# Fitting a nanobody to the helical surface of SUI1

On the translation initiation factor SUI1 from Pseudanabaena, a largely helical site mixes leucine and isoleucine with glutamine, asparagine and lysine. A binder has to cover the nonpolar side chains without stripping their polar neighbors of hydrogen bonds.

Target sequence: MTKNRVVYREFGTPEEDDADNNVVDLPPQQQNIRIQATRRGRGGKTVTEVTGFQTTPENLNKLTKQLKNQCGAGGTAKDQAIEIQGDCAQKILQILLSLGYKAKVSGGK

Starting nanobody (VHH) sequence: QVQLQESGGGLVAAGGSLRLSCAASGNIDNIIAMGWYRQAPGKERELVASITILDTTTYADSVKGRFTISRDNAKNTVYLAMASLKPEDTAVYYCAANEIAALVPSRGDERFWQYWGQGTQVTVSS

Modelled complex:
């Protein structure tokens, strides 16, 4: 079927990824994910930050939707990280492990 | 509360192809991974392939390059395209799914999978 028919057209080379440092979609087991629940200020709300992704914006958004749904909380994705309102670190850990990520909760002290 | 139904099994000559389908129904919104297992007579059930909601796939070494797992756009059906079939591929093939429950994080461990189909027979004649 298709071998290489694309390239030229809009050269600038879309068919493969463009560069090693661009949006690379690494396998989950090659991404080292950190999960950390922190409080914002004195008496502030807890948020759970999930960092270390090296994946596409599409995959990050799919994952964010799933984490929000399962944690019953709001959240956003930005810059290879996800933020979920509240302390959801352990549930997020289990979900990420089930998806094949190397993940750990940081700051457990 | 998830039901899985396999289809597409049958008898095929060696070197031939088949495509298995697995339709999920019920409370499917929280399924995060689906996969195919197989069990040949006298052998233990083994993982053949898996796919996640992020389209990350895994394959048993014995089927790499010959089998392809995929999902449709609705995400409630998973396929196993099997090519270059060998008599050793003869088995009952089972669809399995994992939901949001905290489980053992190894896809090769049968306890990872919460829901199972009834199986479909694939027979490859020499």
């Amino acid at each position: 079927m298709t071998k290489n028919r694309v390239v030229y057209r809009e050269f600038g080379t879309p068919e493969e990824d463009d560069a090693d440092n661009n949006v690379v979609d690494l396998p989950p087991q090659q991404q080292n994910i950190r999960i950390q629940a922190t409080r914002r200020g004195r008496g502030g709300k807890t948020v759970t930050e999930v960092t270390g992704f090296q994946t596409t914006p599409e995959n990050l958004n799919k994952l964010t939707k799933q984490l929000k749904n399962q944690c019953g909380a709001g959240g956003t994705a930005k810059d290879q990280a996800i933020e979920i309102q509240g302390d959801c670190a352990q549930k997020i850990l289990q979900i990420l492990l089930s998806l094949g990520y190397k993940a750990k909760v940081s700051g457990g002290k | 509360q998830v039901q899985l139904q396999e289809s597409g099994g049958g008898l095929v000559a060696a070197g031939g192809s088949l495509r298995l389908s697995c339709a999920a129904s019920g409370n499917i919104d929280n399924i995060i991974a689906m996969g195919w297992y197989r069990q040949a007579p006298g052998k233990e059930r083994e993982l053949v392939a898996s796919i996640t909601i992020l389209d990350t796939t895994t394959y048993a070494d014995s089927v790499k390059g010959r089998f392809t797992i995929s999902r449709d756009n609705a995400k409630n059906t998973v396929y196993l395209a099997m090519a270059s079939l060998k008599p050793e591929d003869t088995a009952v093939y089972y669809c399995a799914a994992n939901e949001i429950a905290a489980l053992v994080p190894s896809r090769g461990d049968e306890r990872f999978w919460q829901y199972w189909g009834q199986g479909t027979q694939v027979t490859v004649s020499s």

All structures and outcomes here come from computation, with none measured. Residues are numbered sequentially along each chain, not by an antibody scheme. Substitutions are always in the nanobody, and each variant is made from and compared with the working design, the best one so far.

## Variant 1

What happens with I53F in CDR2 and R111G in CDR3?

The variant outperforms the starting design in silico and becomes the working design. Where I53 meets only target Q66, F53 lies against target K62, L63, Q66 and L99. Position 111 has no lasting contact either way, and binder D55 loses its salt bridge to target K62. The broad ring plausibly covers the leucines better, although the two substitutions are not tested separately.

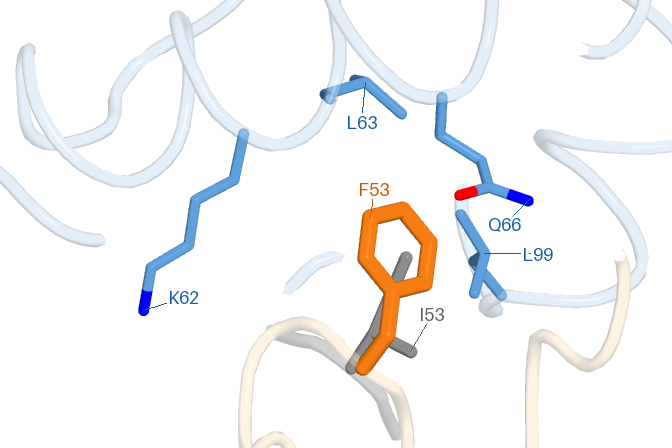
I53F beside target K62, L63, Q66 and L99, with the old side chain gray, the new one orange and target residues blue. In every panel, a dashed line is a polar contact in that particular model; the discussion ignores those that don't recur across predictions.

## Variant 2

How does the design respond to M34V in CDR1 with I100P and A101S in CDR3?

Together they are predicted to be helpful, and all three are carried forward. I100 reaches target Q70, K91 and I95, while P100 keeps only I95. S101 newly grazes target Q94, binder I32 gains contact with target S98, and position 34 stays off the target. These contacts do not readily explain the gain. Proline may stiffen the loop in a useful shape.

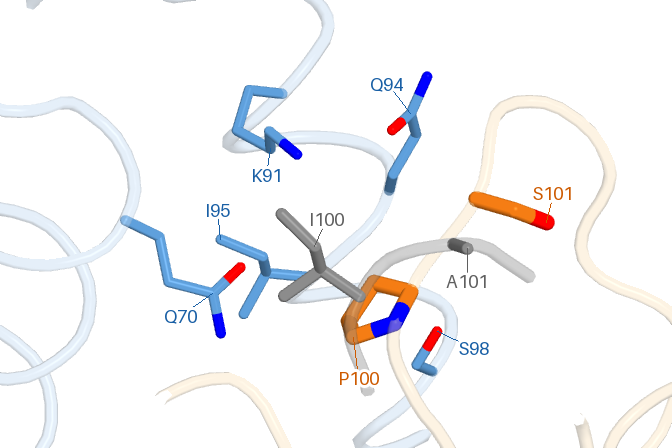
I100P and A101S near target Q70, K91, Q94, I95 and S98.

## Variant 3

What follows from F53I in CDR2 with P100I and L103F in CDR3?

This variant underperforms by a wide margin in silico and is set aside. The pose shifts, and I53 retains only target Q66 of the ring's four partners. I100 adds target Q70 to I95, while position 103 remains out of contact. Binder I32 loses target Q66, though binder L54 gains target L63 and Y101. Undoing two earlier substitutions probably matters, but L103F could contribute.

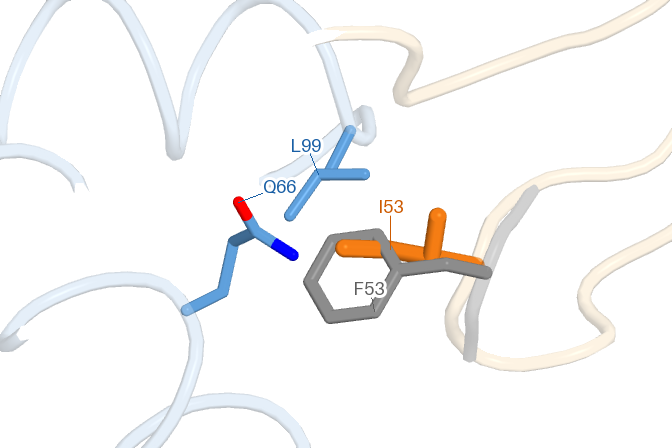
F53I with target Q66 and L99, the earlier binder overlaid on the variant's pose.

## Variant 4

What is the effect of L54N and D55L in CDR2 plus S101N in CDR3?

The set is predicted to be very harmful, so the working design stands. Beforehand, L54 rests against target K62, D55 has no stable partner and S101 brushes target Q94. The variant has no reliable placement, so its contacts are unknown. Swapping the nonpolar and polar character of neighboring positions may disturb CDR2.

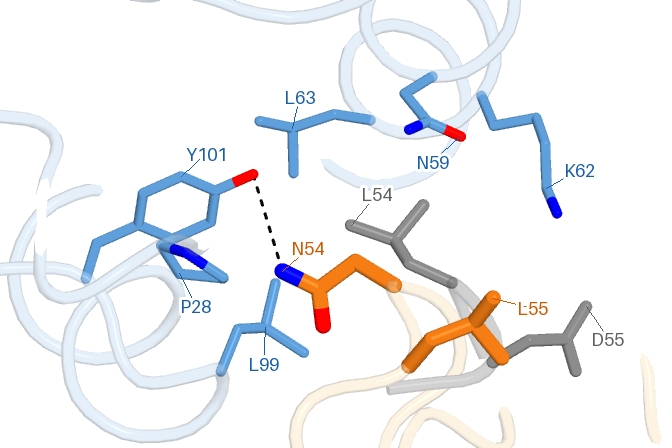
L54N and D55L near target P28, N59, K62, L63, L99 and Y101.

## Variant 5

Does I32L in CDR1 make a difference?

It is predicted to be harmless, but brings no clear gain and is not kept. I32 contacts target Q66, S98 and L99, whereas L32 contacts Q66 and I95. Binder P100 also picks up target Q70. Either branched hydrocarbon seems able to cover this patch, each from a different angle.

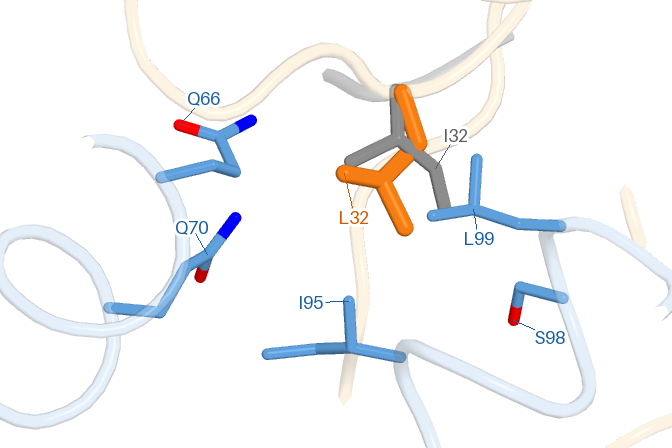
I32L among target Q66, Q70, I95, S98 and L99.

## Variant 6

How does A33V in CDR1 fare?

It outperforms the working design in silico and is adopted. A33 makes no lasting contact, but V33 just reaches target S98 and L99, and neighboring binder I32 gains target I95. As the only substitution, valine earns the credit. Its two extra methyl groups probably fill a small gap and help seat I32.

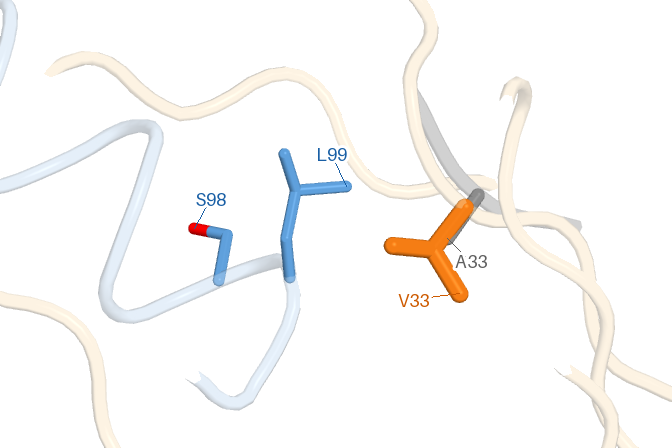
A33V beside target S98 and L99.

## Variant 7

What do T52N and T56G do in CDR2?

The pair is predicted to be strongly harmful and is discarded. Like T52, N52 lies against target L99, but G56 gives up the contact T56 makes with target P28. An amide may suit leucine less well than threonine's methyl group does, and glycine may loosen the loop. Their shares of the loss cannot be separated.

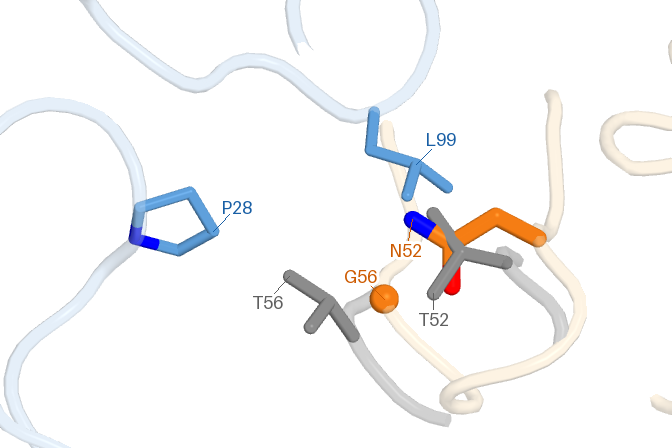
T52N and T56G with target P28 and L99.

## Variant 8

What comes of D29Y in CDR1 and R107Y in CDR3?

The variant underperforms in silico, leaving the working design unchanged. Position 29 keeps its backbone hydrogen bond to target Q66. R107 hydrogen-bonds to the backbone of target S98 and L99, but Y107 finds no stable partner, and binder N30 loses its hydrogen bond to target N69. Tyrosine likely cannot match arginine's flexible reach and multiple donors, though D29Y may also unsettle its neighbor.

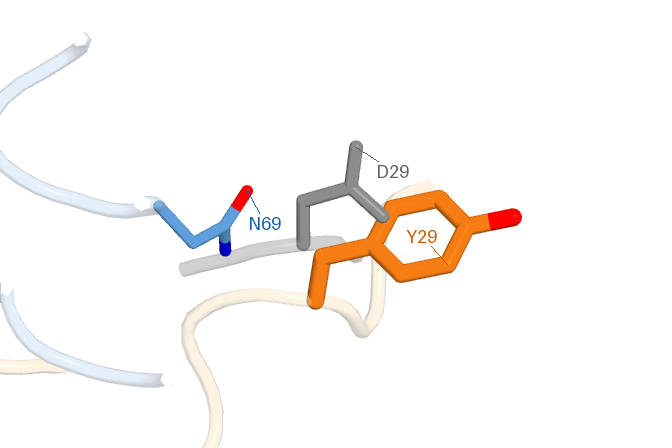
D29Y near target N69.

## Variant 9

How do T52S in CDR2 and N98E in CDR3 affect the design?

They are predicted to be very harmful and are not retained. In the working design, T52 meets target L99 and binder N98 lightly touches target S98. The variant cannot be positioned with confidence. Losing a methyl group beside leucine could be costly, as could bringing a charge to the interface edge.

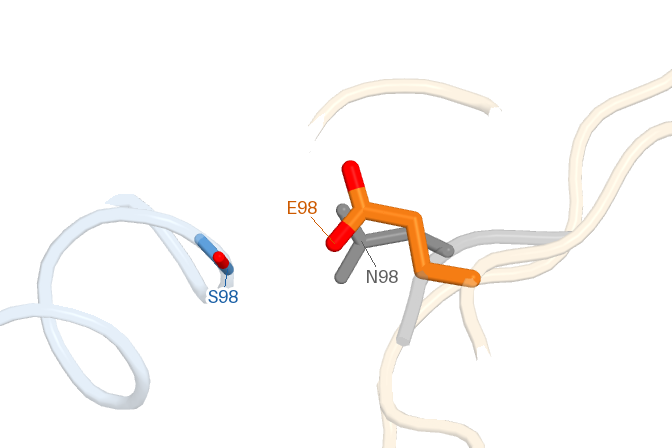
N98E near target S98, the variant overlaid on the working design's pose.

## Variant 10

What results from I32M in CDR1 with P100T and A102V in CDR3?

This combination underperforms in silico and is dropped. The nanobody takes a different pose, with position 32 leaving target Q66, I95, S98 and L99 for K62 and K65. Position 100 trades target Q94 and I95 for glancing contacts with Q66, N69 and Q70. A102 only skims target Q94, while V102 settles against target Q66 and L99. The new contacts apparently do not make up for the original fit.

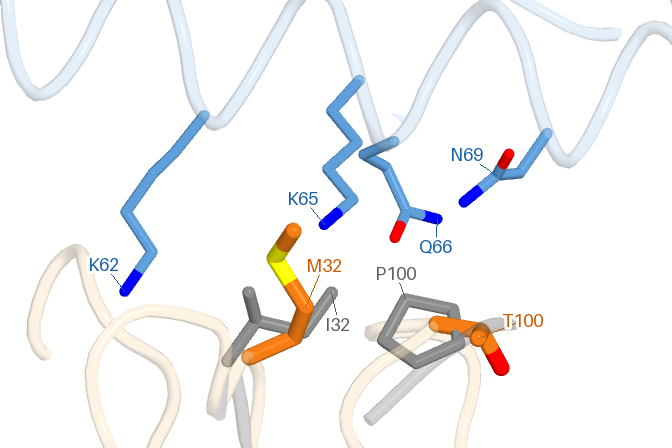
I32M and P100T with target K62, K65, Q66 and N69, the working design overlaid on the variant's pose.

## Variant 11

What about L54T in CDR2 with P100K and A102F in CDR3?

In silico, the variant falls far short of the working design, which stays. The pose changes here too. Position 54 leaves target K62, with T54 hydrogen-bonding to the backbone of target L99 and contacting target Y101. K100 loses target Q94 and I95 and only grazes Q66. Position 102 goes from brushing target Q94 to covering I95, S98 and L99. The new ring may displace CDR1 from that patch.

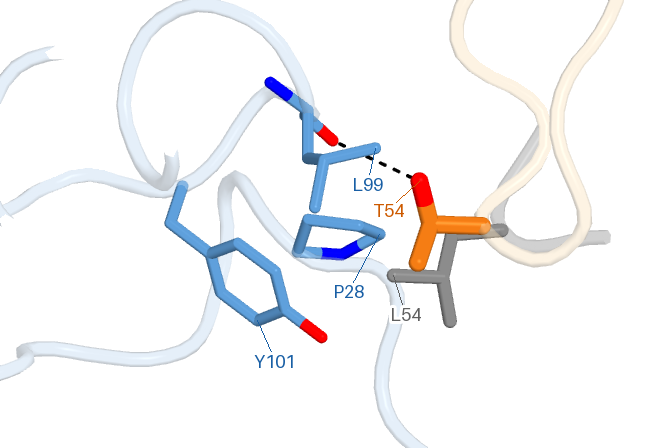
L54T with target P28, L99 and Y101, the working design overlaid on the variant's pose.

## Variant 12

How does the design take D29Y in CDR1, F53S in CDR2 and L103A in CDR3?

The three are predicted to be highly harmful together and are rejected. S53 hydrogen-bonds to target Q66 but loses the ring's contacts with K62, L63 and L99. Y29 exchanges its backbone bond to target Q66 for slight contact with N69 and Q70, and A103 loses a light touch on target Q94.

Binder N30, I32 and T56 let go of target N69, I95 and P28, respectively. Binder L54 gains target L99, and the salt bridge from binder D55 to target K62 returns. These gains seem a poor trade for the aromatic coverage, although F53S is not isolated.

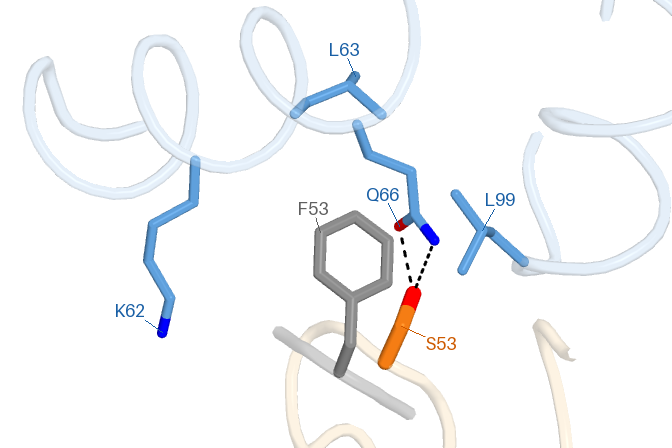
F53S beside target K62, L63, Q66 and L99.

## Variant 13

What do S101R and E110T bring to CDR3?

The pair is predicted to be harmless, with no clear advantage, and is not adopted. S101 has no lasting contact in the working design, and R101 merely grazes target Q94. Position 110 stays off the target, while binder V104 gains target L97. Both substituted positions appear peripheral, which may explain why their charges can change.

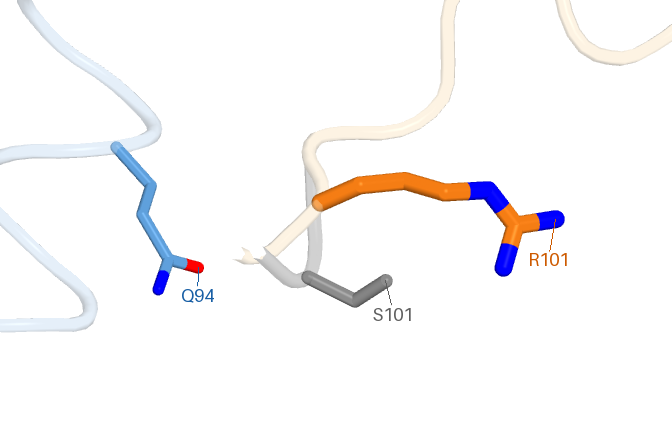
S101R near target Q94.

## Variant 14

What happens when F53G in CDR2 accompanies V104W in CDR3?

The variant underperforms severely in silico and is not kept. Beforehand, F53 covers target K62, L63, Q66 and L99, and V104 sits against target Q94 and S98. Afterward, no dependable pose emerges. Glycine presumably leaves a hollow, while tryptophan may crowd the space that valine fills.

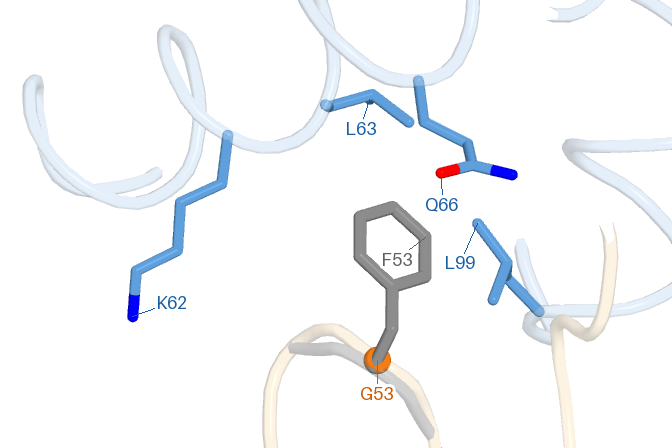
F53G with target K62, L63, Q66 and L99, the variant overlaid on the working design's pose.

## Variant 15

How do N30S in CDR1, T52S in CDR2 and F112M in CDR3 work together?

A large harmful effect is predicted, so none is carried forward. N30 hydrogen-bonds to target N69 and contacts Q70, T52 meets target L99, and F112 rests on target S98. The variant's placement is too uncertain to assign new contacts. Trimming side chains in all three loops may weaken several supports at once.

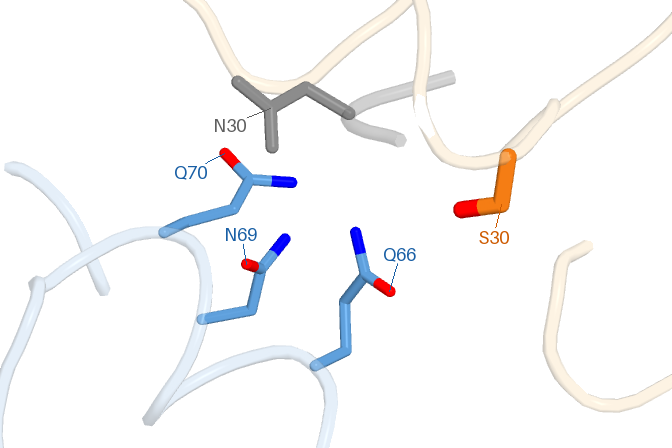
N30S near target Q66, N69 and Q70, the variant overlaid on the working design's pose.

## Variant 16

What is the outcome of T56I in CDR2 with P100D and L103N in CDR3?

This variant underperforms badly in silico and is set aside. In the working design, T56 contacts target P28, P100 lies against target Q94 and I95, and L103 brushes Q94. The variant yields no trustworthy pose. Aspartate would be a poor neighbor for nonpolar target I95, but any of the three substitutions could be responsible.

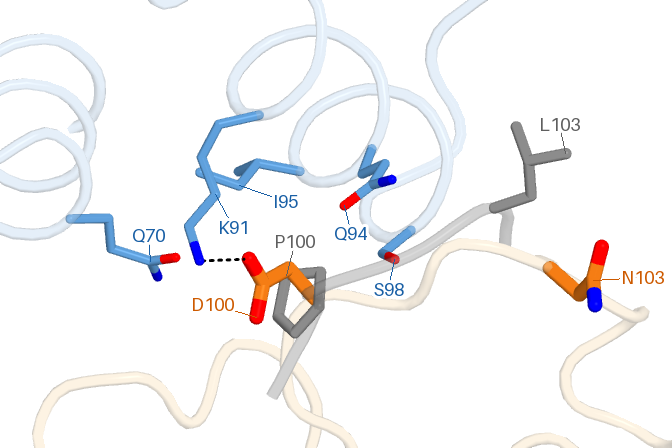
P100D and L103N near target Q70, K91, Q94, I95 and S98.

## The resulting design

The best design overall is variant 6, which carries A33V, M34V, I53F, I100P, A101S and R111G. It far outperforms the starting nanobody in silico, and its interface is predicted with confidence.

Final sequence: QVQLQESGGGLVAAGGSLRLSCAASGNIDNIIVVGWYRQAPGKERELVASITFLDTTTYADSVKGRFTISRDNAKNTVYLAMASLKPEDTAVYYCAANEPSALVPSRGDEGFWQYWGQGTQVTVSS

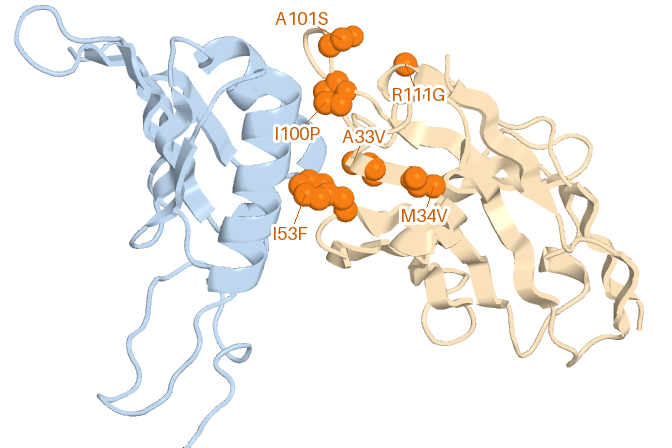
The final complex, with the target pale blue, the binder pale orange and side chains that differ from the start as orange spheres.

## What this target wants from a binder

The predictions favor nonpolar coverage of target L63, I95 and L99. That means an aromatic ring at binder position 53, isoleucine or leucine at 32, valine at 33 and proline at 100. Only the choices at 32 and 33 are tested alone, so the others rest on combined substitutions.

Around this center, they favor keeping binder T52 against target L99, L54 against K62, T56 against P28, and V104 and F112 against S98. Hydrogen bonds complete the modelled interface, running from the binder's backbone at 29 to target Q66, from binder N30 to target N69, and from binder R107 to the backbone of target S98 and L99.

The predictions tolerate changes of charge at binder positions 101 and 110, and do not require a salt bridge to target K62. They disfavor combinations that shrink binder F53, replace T52 or P100, or enlarge A102 or V104, even when new contacts form elsewhere.